Tuning a minibinder against a Mucilaginibacter crystallin domain protein

A tryptophan on a loop is the landmark of this site, offering a binder the broad, flat face of its indole ring. It belongs to a beta/gamma crystallin 'Greek key' domain-containing protein from Mucilaginibacter, targeted here by a 70-residue minibinder. All structures and binding outcomes below are computed, and none has been checked by experiment.

Target sequence: MKSIIIAVLILFSQVTFAQKVSNMLFPPPVLPDGYPNYVNACDLNEHRKELVYTRFTYSGIEEYWSLHSWNKDCKDVGIELEIPDNINIKSRHLKELRYVHENYWKCYLVIDVVGFFEEGYVYGYGHLGMNKSKFTVKQIMNIQIMNKK

Starting binder: SRRRGLREFTPEEFREILRAAERVFRFLREKGMSHDEAKQHVEDFLGNLGNKEQAERLLQEFEEFVAREQ

Predicted starting complex, target first:
Amino acid sequence: MKSIIIAVLILFSQVTFAQKVSNMLFPPPVLPDGYPNYVNACDLNEHRKELVYTRFTYSGIEEYWSLHSWNKDCKDVGIELEIPDNINIKSRHLKELRYVHENYWKCYLVIDVVGFFEEGYVYGYGHLGMNKSKFTVKQIMNIQIMNKK
Amino acid sequence: SRRRGLREFTPEEFREILRAAERVFRFLREKGMSHDEAKQHVEDFLGNLGNKEQAERLLQEFEEFVAREQ
């Protein structure tokens, strides 16, 4: 009986993972008291050294990956995604990150995160310094996988 | 925009980006994407790199590659 239960749990986890692609974008989750207020990603340069909650798109090719503002008014600013080794990330979110890297031509992520924004390093951030700023994650609140058109 | 301090790509970095664009174009074509769709996908990526002048140069060089690749 216990072996059957374990096998069923393993199967469910694999099936659940395969069906995370969405065609409908939900609003950012409302966070409990004690979390930072939502900040538009276009305004992040006004909130340096400050813990913020914001939404990005995440997409790329090969080693060239960037966060961008959802708001097109400032979308041309590439932001490096840094996920420190010492924070806990839900296994579901790690699989969604892997999925977009493996399916980069078909999809992108919308990611709701709490963390810190920085900019101004003379050599830039990420591969070849291509990103002009960096966002260091403290907590991932939600990820949605979105189809490209 | 306040573009003070934007770093220009070195010639070697420029070539590395172009080689990556070429690899991705060929990969997308091998996956069955049409010529025009694969071209547009890579150009959307290149257009967001560096400053405006560098992005335009990357796009020009990539279009020359695509023309040769047929």

In the starting model, the end of binder helix 1, the following loop and part of helix 2 gather around that tryptophan, Trp105. The middle of helix 1 crosses target Ile61, Glu62 and Tyr64, while its first turns meet target His127 and Leu128. Every change is made in the binder, and each variant is built on and compared with the baseline, meaning the best design so far.

1. S1Q is predicted to leave binding about the same. Neither serine nor glutamine holds a lasting contact with the target from the tip of the binder's N-terminal loop, so the starting design remains the baseline.

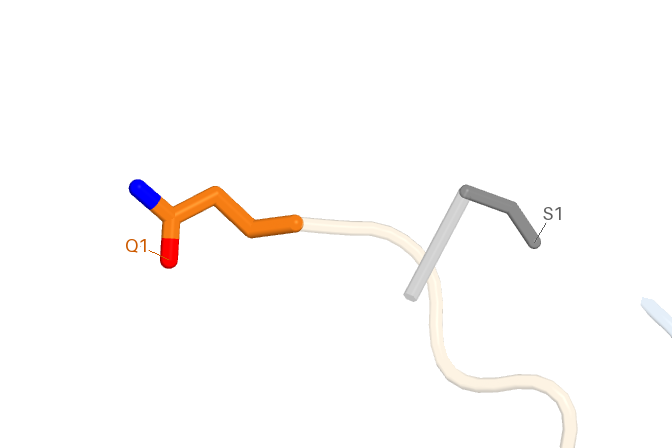
S1Q, with the old side chain gray and the new one orange; target residues, blue in the close-ups, are too distant to appear here. In every panel, a dashed line is a polar contact in that particular model; only those that persist from model to model count as bonds in the text.

2. E13Q+A20M+F45W is expected to reduce affinity. In the baseline, binder Glu13 rests against target Leu128, Ala20 against target Tyr64, and Phe45 against target Ile61 and Tyr64. The variant cannot be placed reliably on the target. Two larger side chains may crowd Tyr64, but no single change can be blamed.

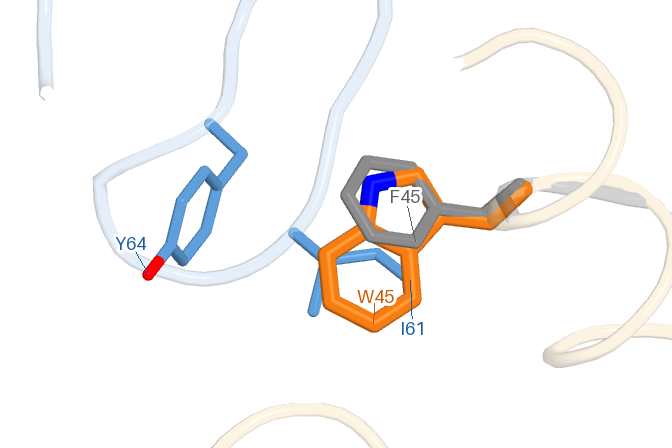
F45W overlaid on the baseline pose, beside target Ile61 and Tyr64.

3. For R23H, the predicted effect is negative. Arg23 on binder helix 1 forms a salt bridge with target Glu62. Histidine is shorter and mostly uncharged at neutral pH, so loss of that pairing is a likely cause, though the variant's pose is too uncertain to confirm it.

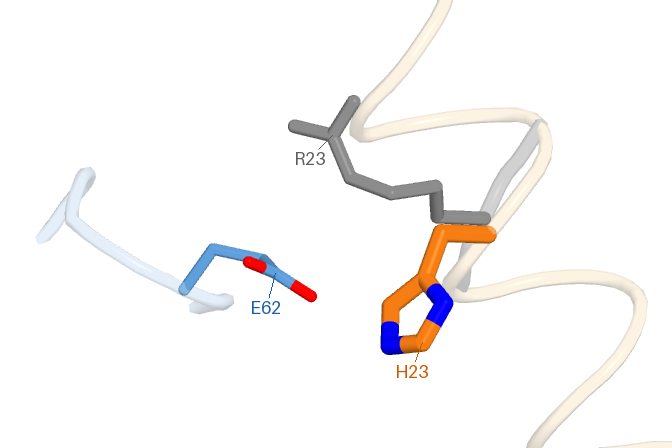
R23H with target Glu62.

4. L28F is predicted to diminish binding. Leu28, late in binder helix 1, lies against target Trp105. A rigid phenyl ring may fit this space less well than branched leucine, although there is no dependable model of the new contacts.

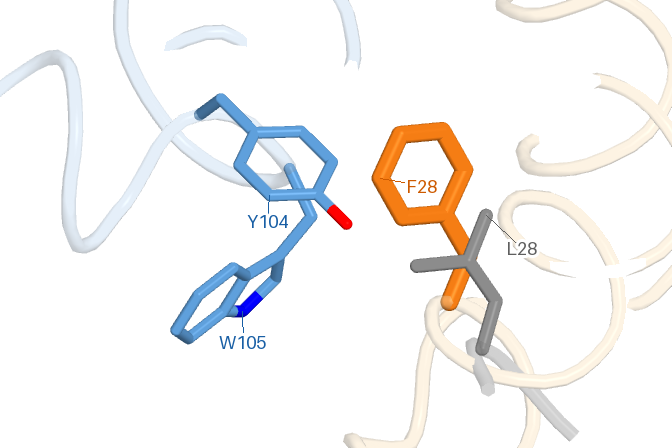
L28F near target Tyr104 and Trp105.

5. H41F is predicted to boost binding greatly. His41 on binder helix 2 leans on target Trp105, and phenylalanine keeps that contact while also reaching target Ile61, Tyr104 and Lys148. The larger, nonpolar ring probably fills this mostly hydrophobic patch better, without burying nitrogens that need hydrogen-bond partners. H41F enters the baseline.

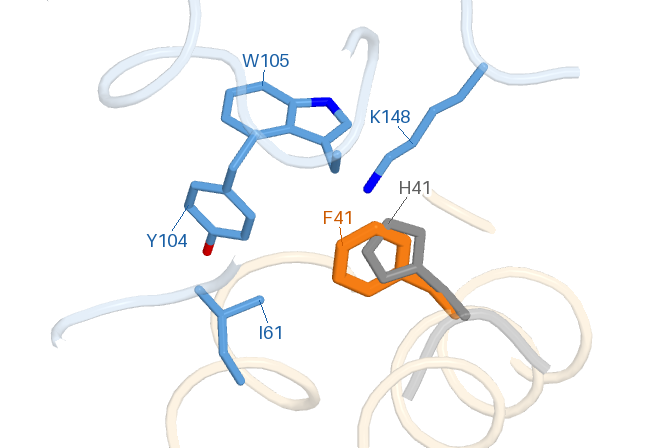
H41F among target Ile61, Tyr104, Trp105 and Lys148.

6. R3E+E13R+F27Y is expected to hurt badly. Beforehand, binder Arg3 grazes target Asp76, Glu13 meets target Leu128, and Phe27 sits against target Tyr104 and Trp105. The variant has no trustworthy pose, and the effects of two charge reversals cannot be separated from that of a new hydroxyl at the aromatic patch.

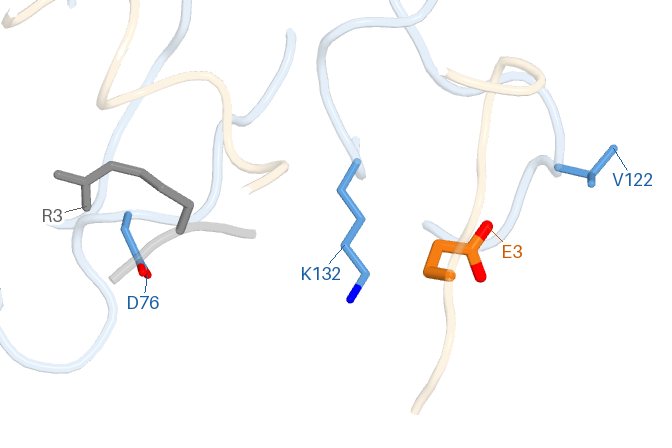
R3E overlaid on the baseline pose, with target Asp76, Val122 and Lys132.

7. With E16K, the predicted effect is negative. Glu16 on binder helix 1 hydrogen-bonds to target Tyr64 and His127 and lies along Leu128, whereas lysine only brushes Tyr64. Lysine's charged amine cannot accept hydrogen bonds as a carboxylate does, which plausibly explains the loss.

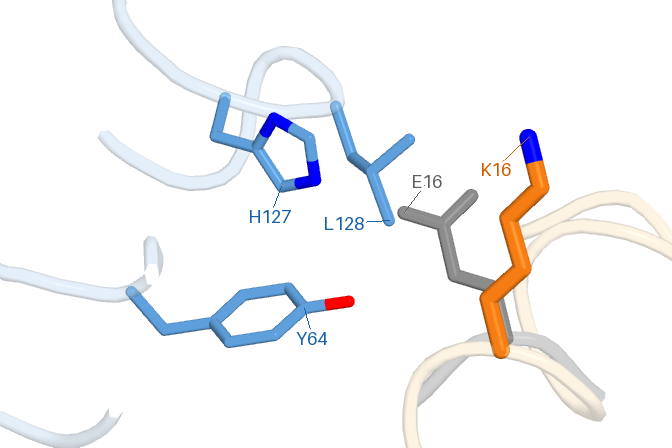
E16K with target Tyr64, His127 and Leu128.

8. R7H+E16Q+L28E is expected to reduce affinity sharply. It alters binder Arg7, which hydrogen-bonds to the backbone of target Leu128, along with the Glu16 and Leu28 contacts already described. Placing a charge against target Trp105 looks costly, but with three changes and an unresolved binding mode, that remains a guess.

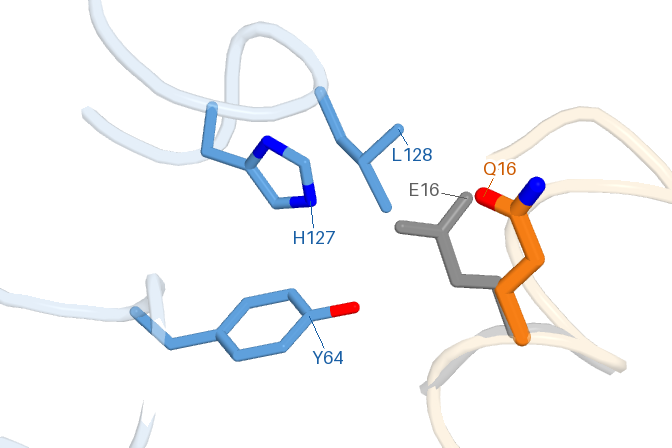
E16Q overlaid on the baseline pose, beside target Tyr64, His127 and Leu128.

9. The predicted effect of R3Q is neutral. This binder loop position trades a faint contact with target Asp76 for an equally faint one with Lys132, suggesting that the arginine's charge contributes little. The baseline keeps Arg3.

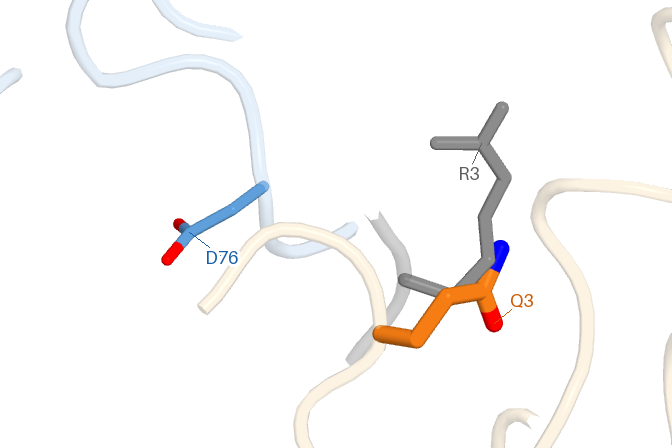
R3Q near target Asp76.

10. A21L is expected to enhance affinity. Ala21 on binder helix 1 has no stable target contact, while leucine just reaches target Ile61. Elsewhere, binder Ile17 gains contact with target Met130, and binder Glu16 loses its hydrogen bond to target Tyr64. Leucine's own contact is so light that the benefit may come from how the helix settles. A21L joins H41F in the baseline.

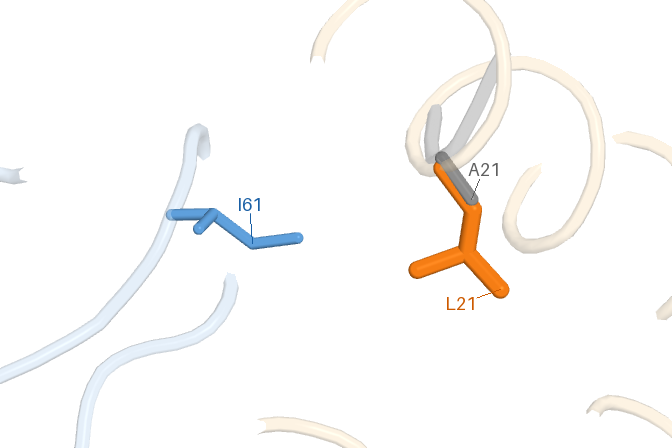
A21L beside target Ile61.

11. A20S makes no appreciable difference to predicted binding. Ala20 on binder helix 1 skims target Glu62 and Tyr64, and serine forms a hydrogen bond to Glu62. That bond may only repay the cost of taking the polar groups out of water. The baseline is unchanged.

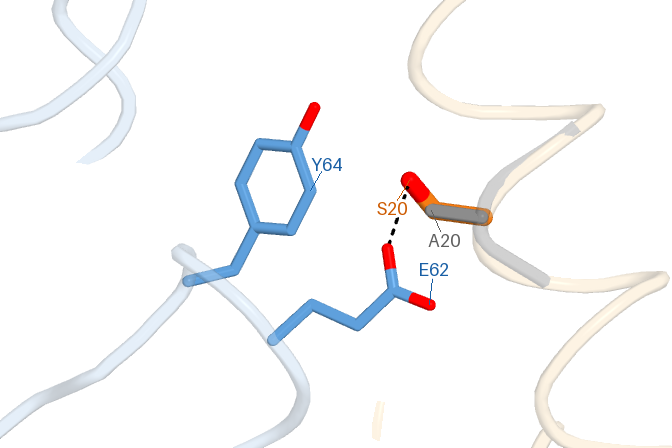
A20S with target Glu62 and Tyr64.

12. K52F is expected neither to help nor to hurt. Lys52 on binder helix 3 has a marginal contact with target Asp76, and phenylalanine finds no steady partner. Binder Leu6 picks up contact with target Met130 without evident benefit, and the change is not kept.

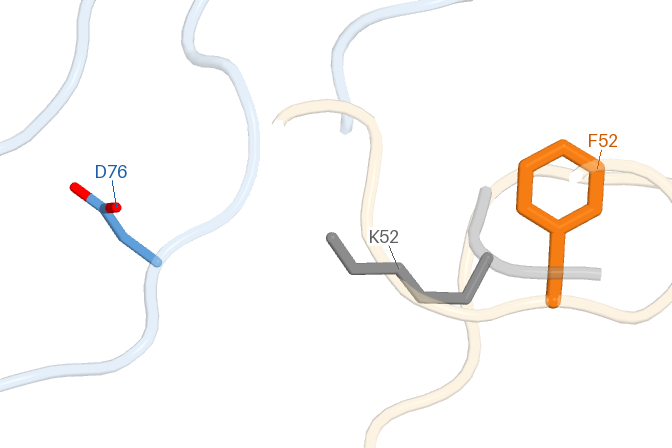
K52F near target Asp76.

13. F25Y leaves predicted affinity about where it was. Although this position is on binder helix 1, neither ring engages the target, so the added hydroxyl presumably has nothing to offer the interface. Phe25 stays.

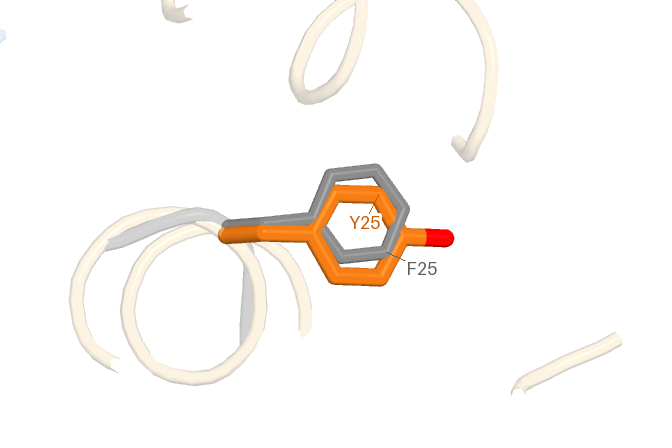
F25Y, with no target residue near enough to be drawn.

14. For G5T, the predicted effect is negligible. Threonine gives the binder's N-terminal loop a glancing contact with target Lys132 that glycine lacks, apparently too slight to matter. The baseline retains glycine.

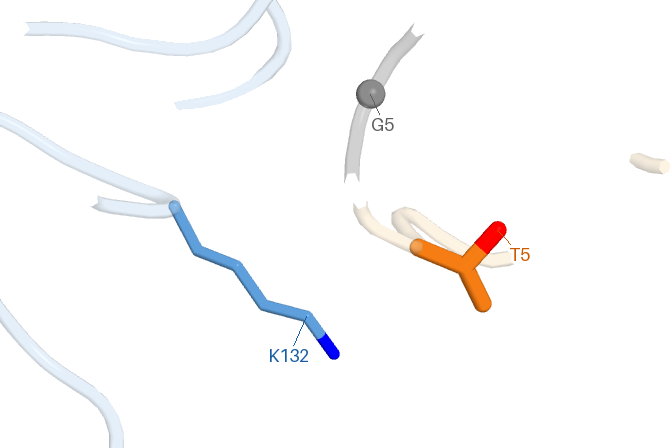
G5T near target Lys132, with the old binder overlaid on the new pose.

15. R4K is predicted to bind much like the baseline. It preserves the positive charge in the same loop, and lysine just reaches target Lys132 where arginine has no persistent contact. The change is not carried forward.

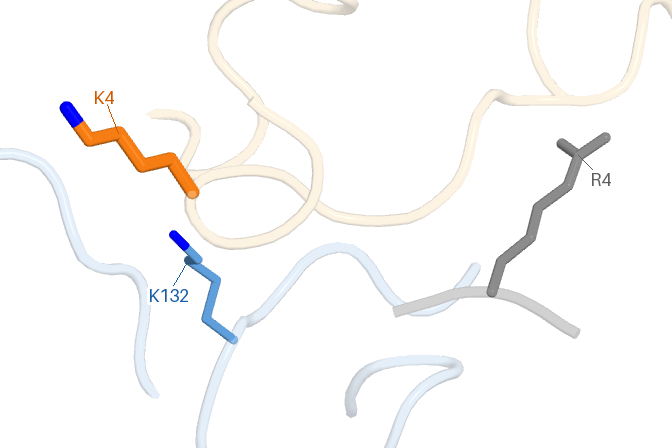
R4K near target Lys132, with the old binder overlaid on the new pose.

16. L28S is predicted to diminish binding severely. Binder Leu28 packs against target Trp105, but serine hardly reaches the ring. Together with L28F, this suggests that the position needs both nonpolar bulk and a suitable shape, so leucine stays.

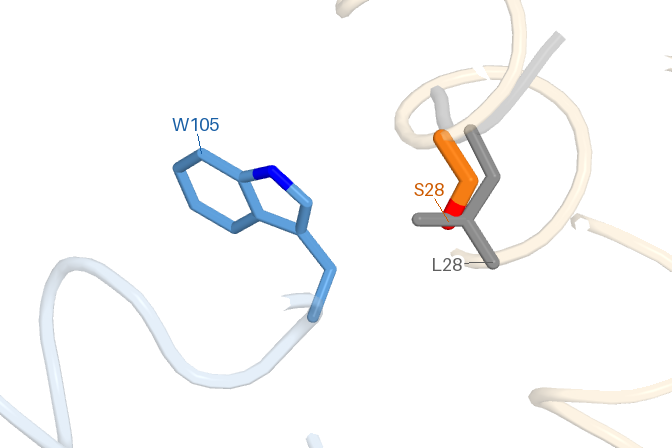
L28S beside target Trp105.

17. R3Q+E13N+L28F has a strongly negative predicted effect. Binder Arg3 has no steady contact in this baseline, while Glu13 and Leu28 meet target Leu128 and Trp105 respectively. The variant's placement is uncertain. On earlier baselines R3Q alone is neutral and L28F alone is unfavorable, making L28F a reasonable suspect, though E13N may add to the loss.

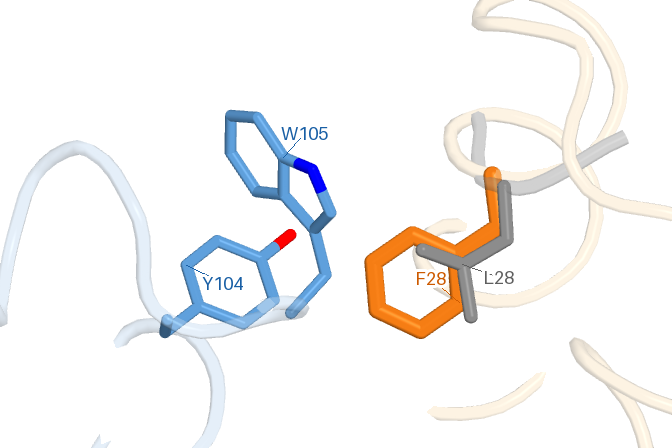
L28F with target Tyr104 and Trp105.

18. R2Y is expected to leave affinity essentially unchanged. Binder Arg2 holds no regular contact, and tyrosine merely grazes target Lys132. Like the other single changes near the N-terminus, it is not kept.

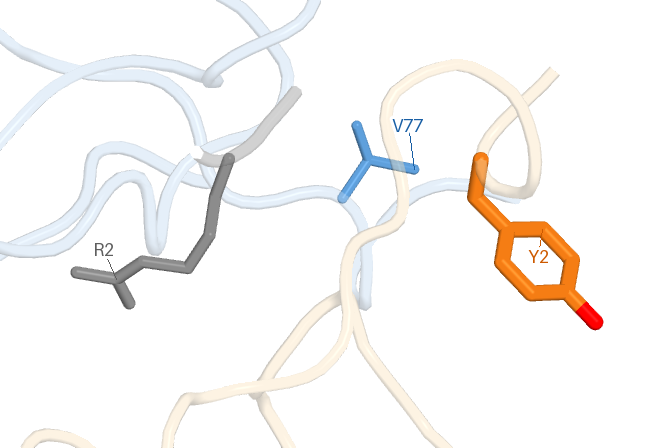
R2Y near target Val77, with the old binder overlaid on the new pose.

19. A20S+H35S+N51D is predicted to boost binding. Binder Ser20 again replaces alanine's light contacts with a hydrogen bond to target Glu62, and binder Leu6 gains contact with target Met130. Binder positions 35, on helix 2, and 51, in a loop, have no steady target contact before or after. Since A20S alone is neutral and the Leu6 contact also appears with K52F, the contacts do not explain the gain. All three changes are kept.

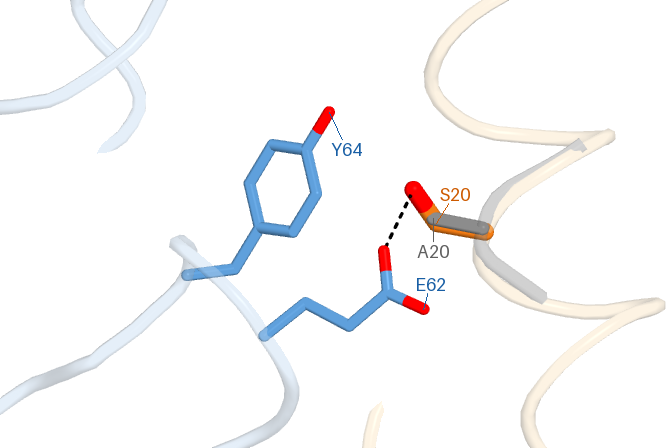
A20S beside target Glu62 and Tyr64.

The best design overall is A20S+A21L+H35S+H41F+N51D. It is predicted to bind far better than the starting binder, and its interface is modelled with confidence.

Final binder: SRRRGLREFTPEEFREILRSLERVFRFLREKGMSSDEAKQFVEDFLGNLGDKEQAERLLQEFEEFVAREQ

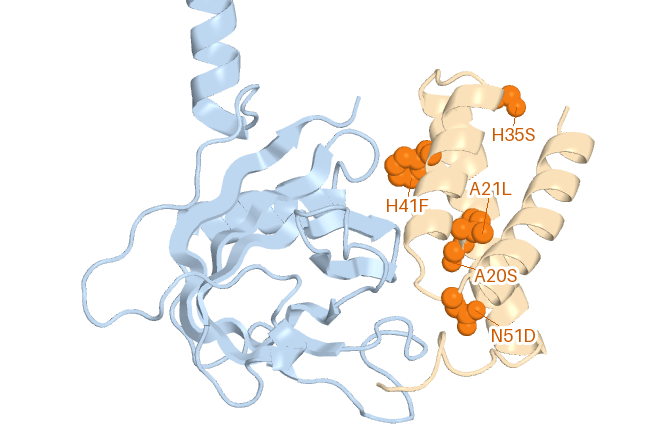
The whole final complex, with the target pale blue, the binder pale orange and the side chains that differ from the start as orange spheres.

So what does this target want? Above all, the predictions favor close nonpolar packing around target Trp105, Tyr104 and Ile61. Phenylalanine at binder position 41 gives the clearest gain, within a cluster that includes binder Val24, Phe27, Leu28, Met33 and Phe45. Leucine is preferred over alanine at position 21, and over both serine and phenylalanine at position 28.

Beside that patch, the models favor specific polar partners: binder Arg23 for target Glu62, and binder Glu16 for target His127. Binder Ser20 also bonds to Glu62, but its predicted benefit appears only in combination with Ser35 and Asp51. Farther along, binder Ile17 covers target Tyr64, Leu128 and Met130, and binder Arg7 holds the backbone of Leu128, though neither is tested by a single change.

The predictions argue against reversing the charge at binder position 16, replacing Arg23 with histidine, or making position 28 small and polar or bulky and aromatic. Single changes in the first five binder residues offer little, whereas the fit around the target's tryptophan can move predicted binding a long way in either direction.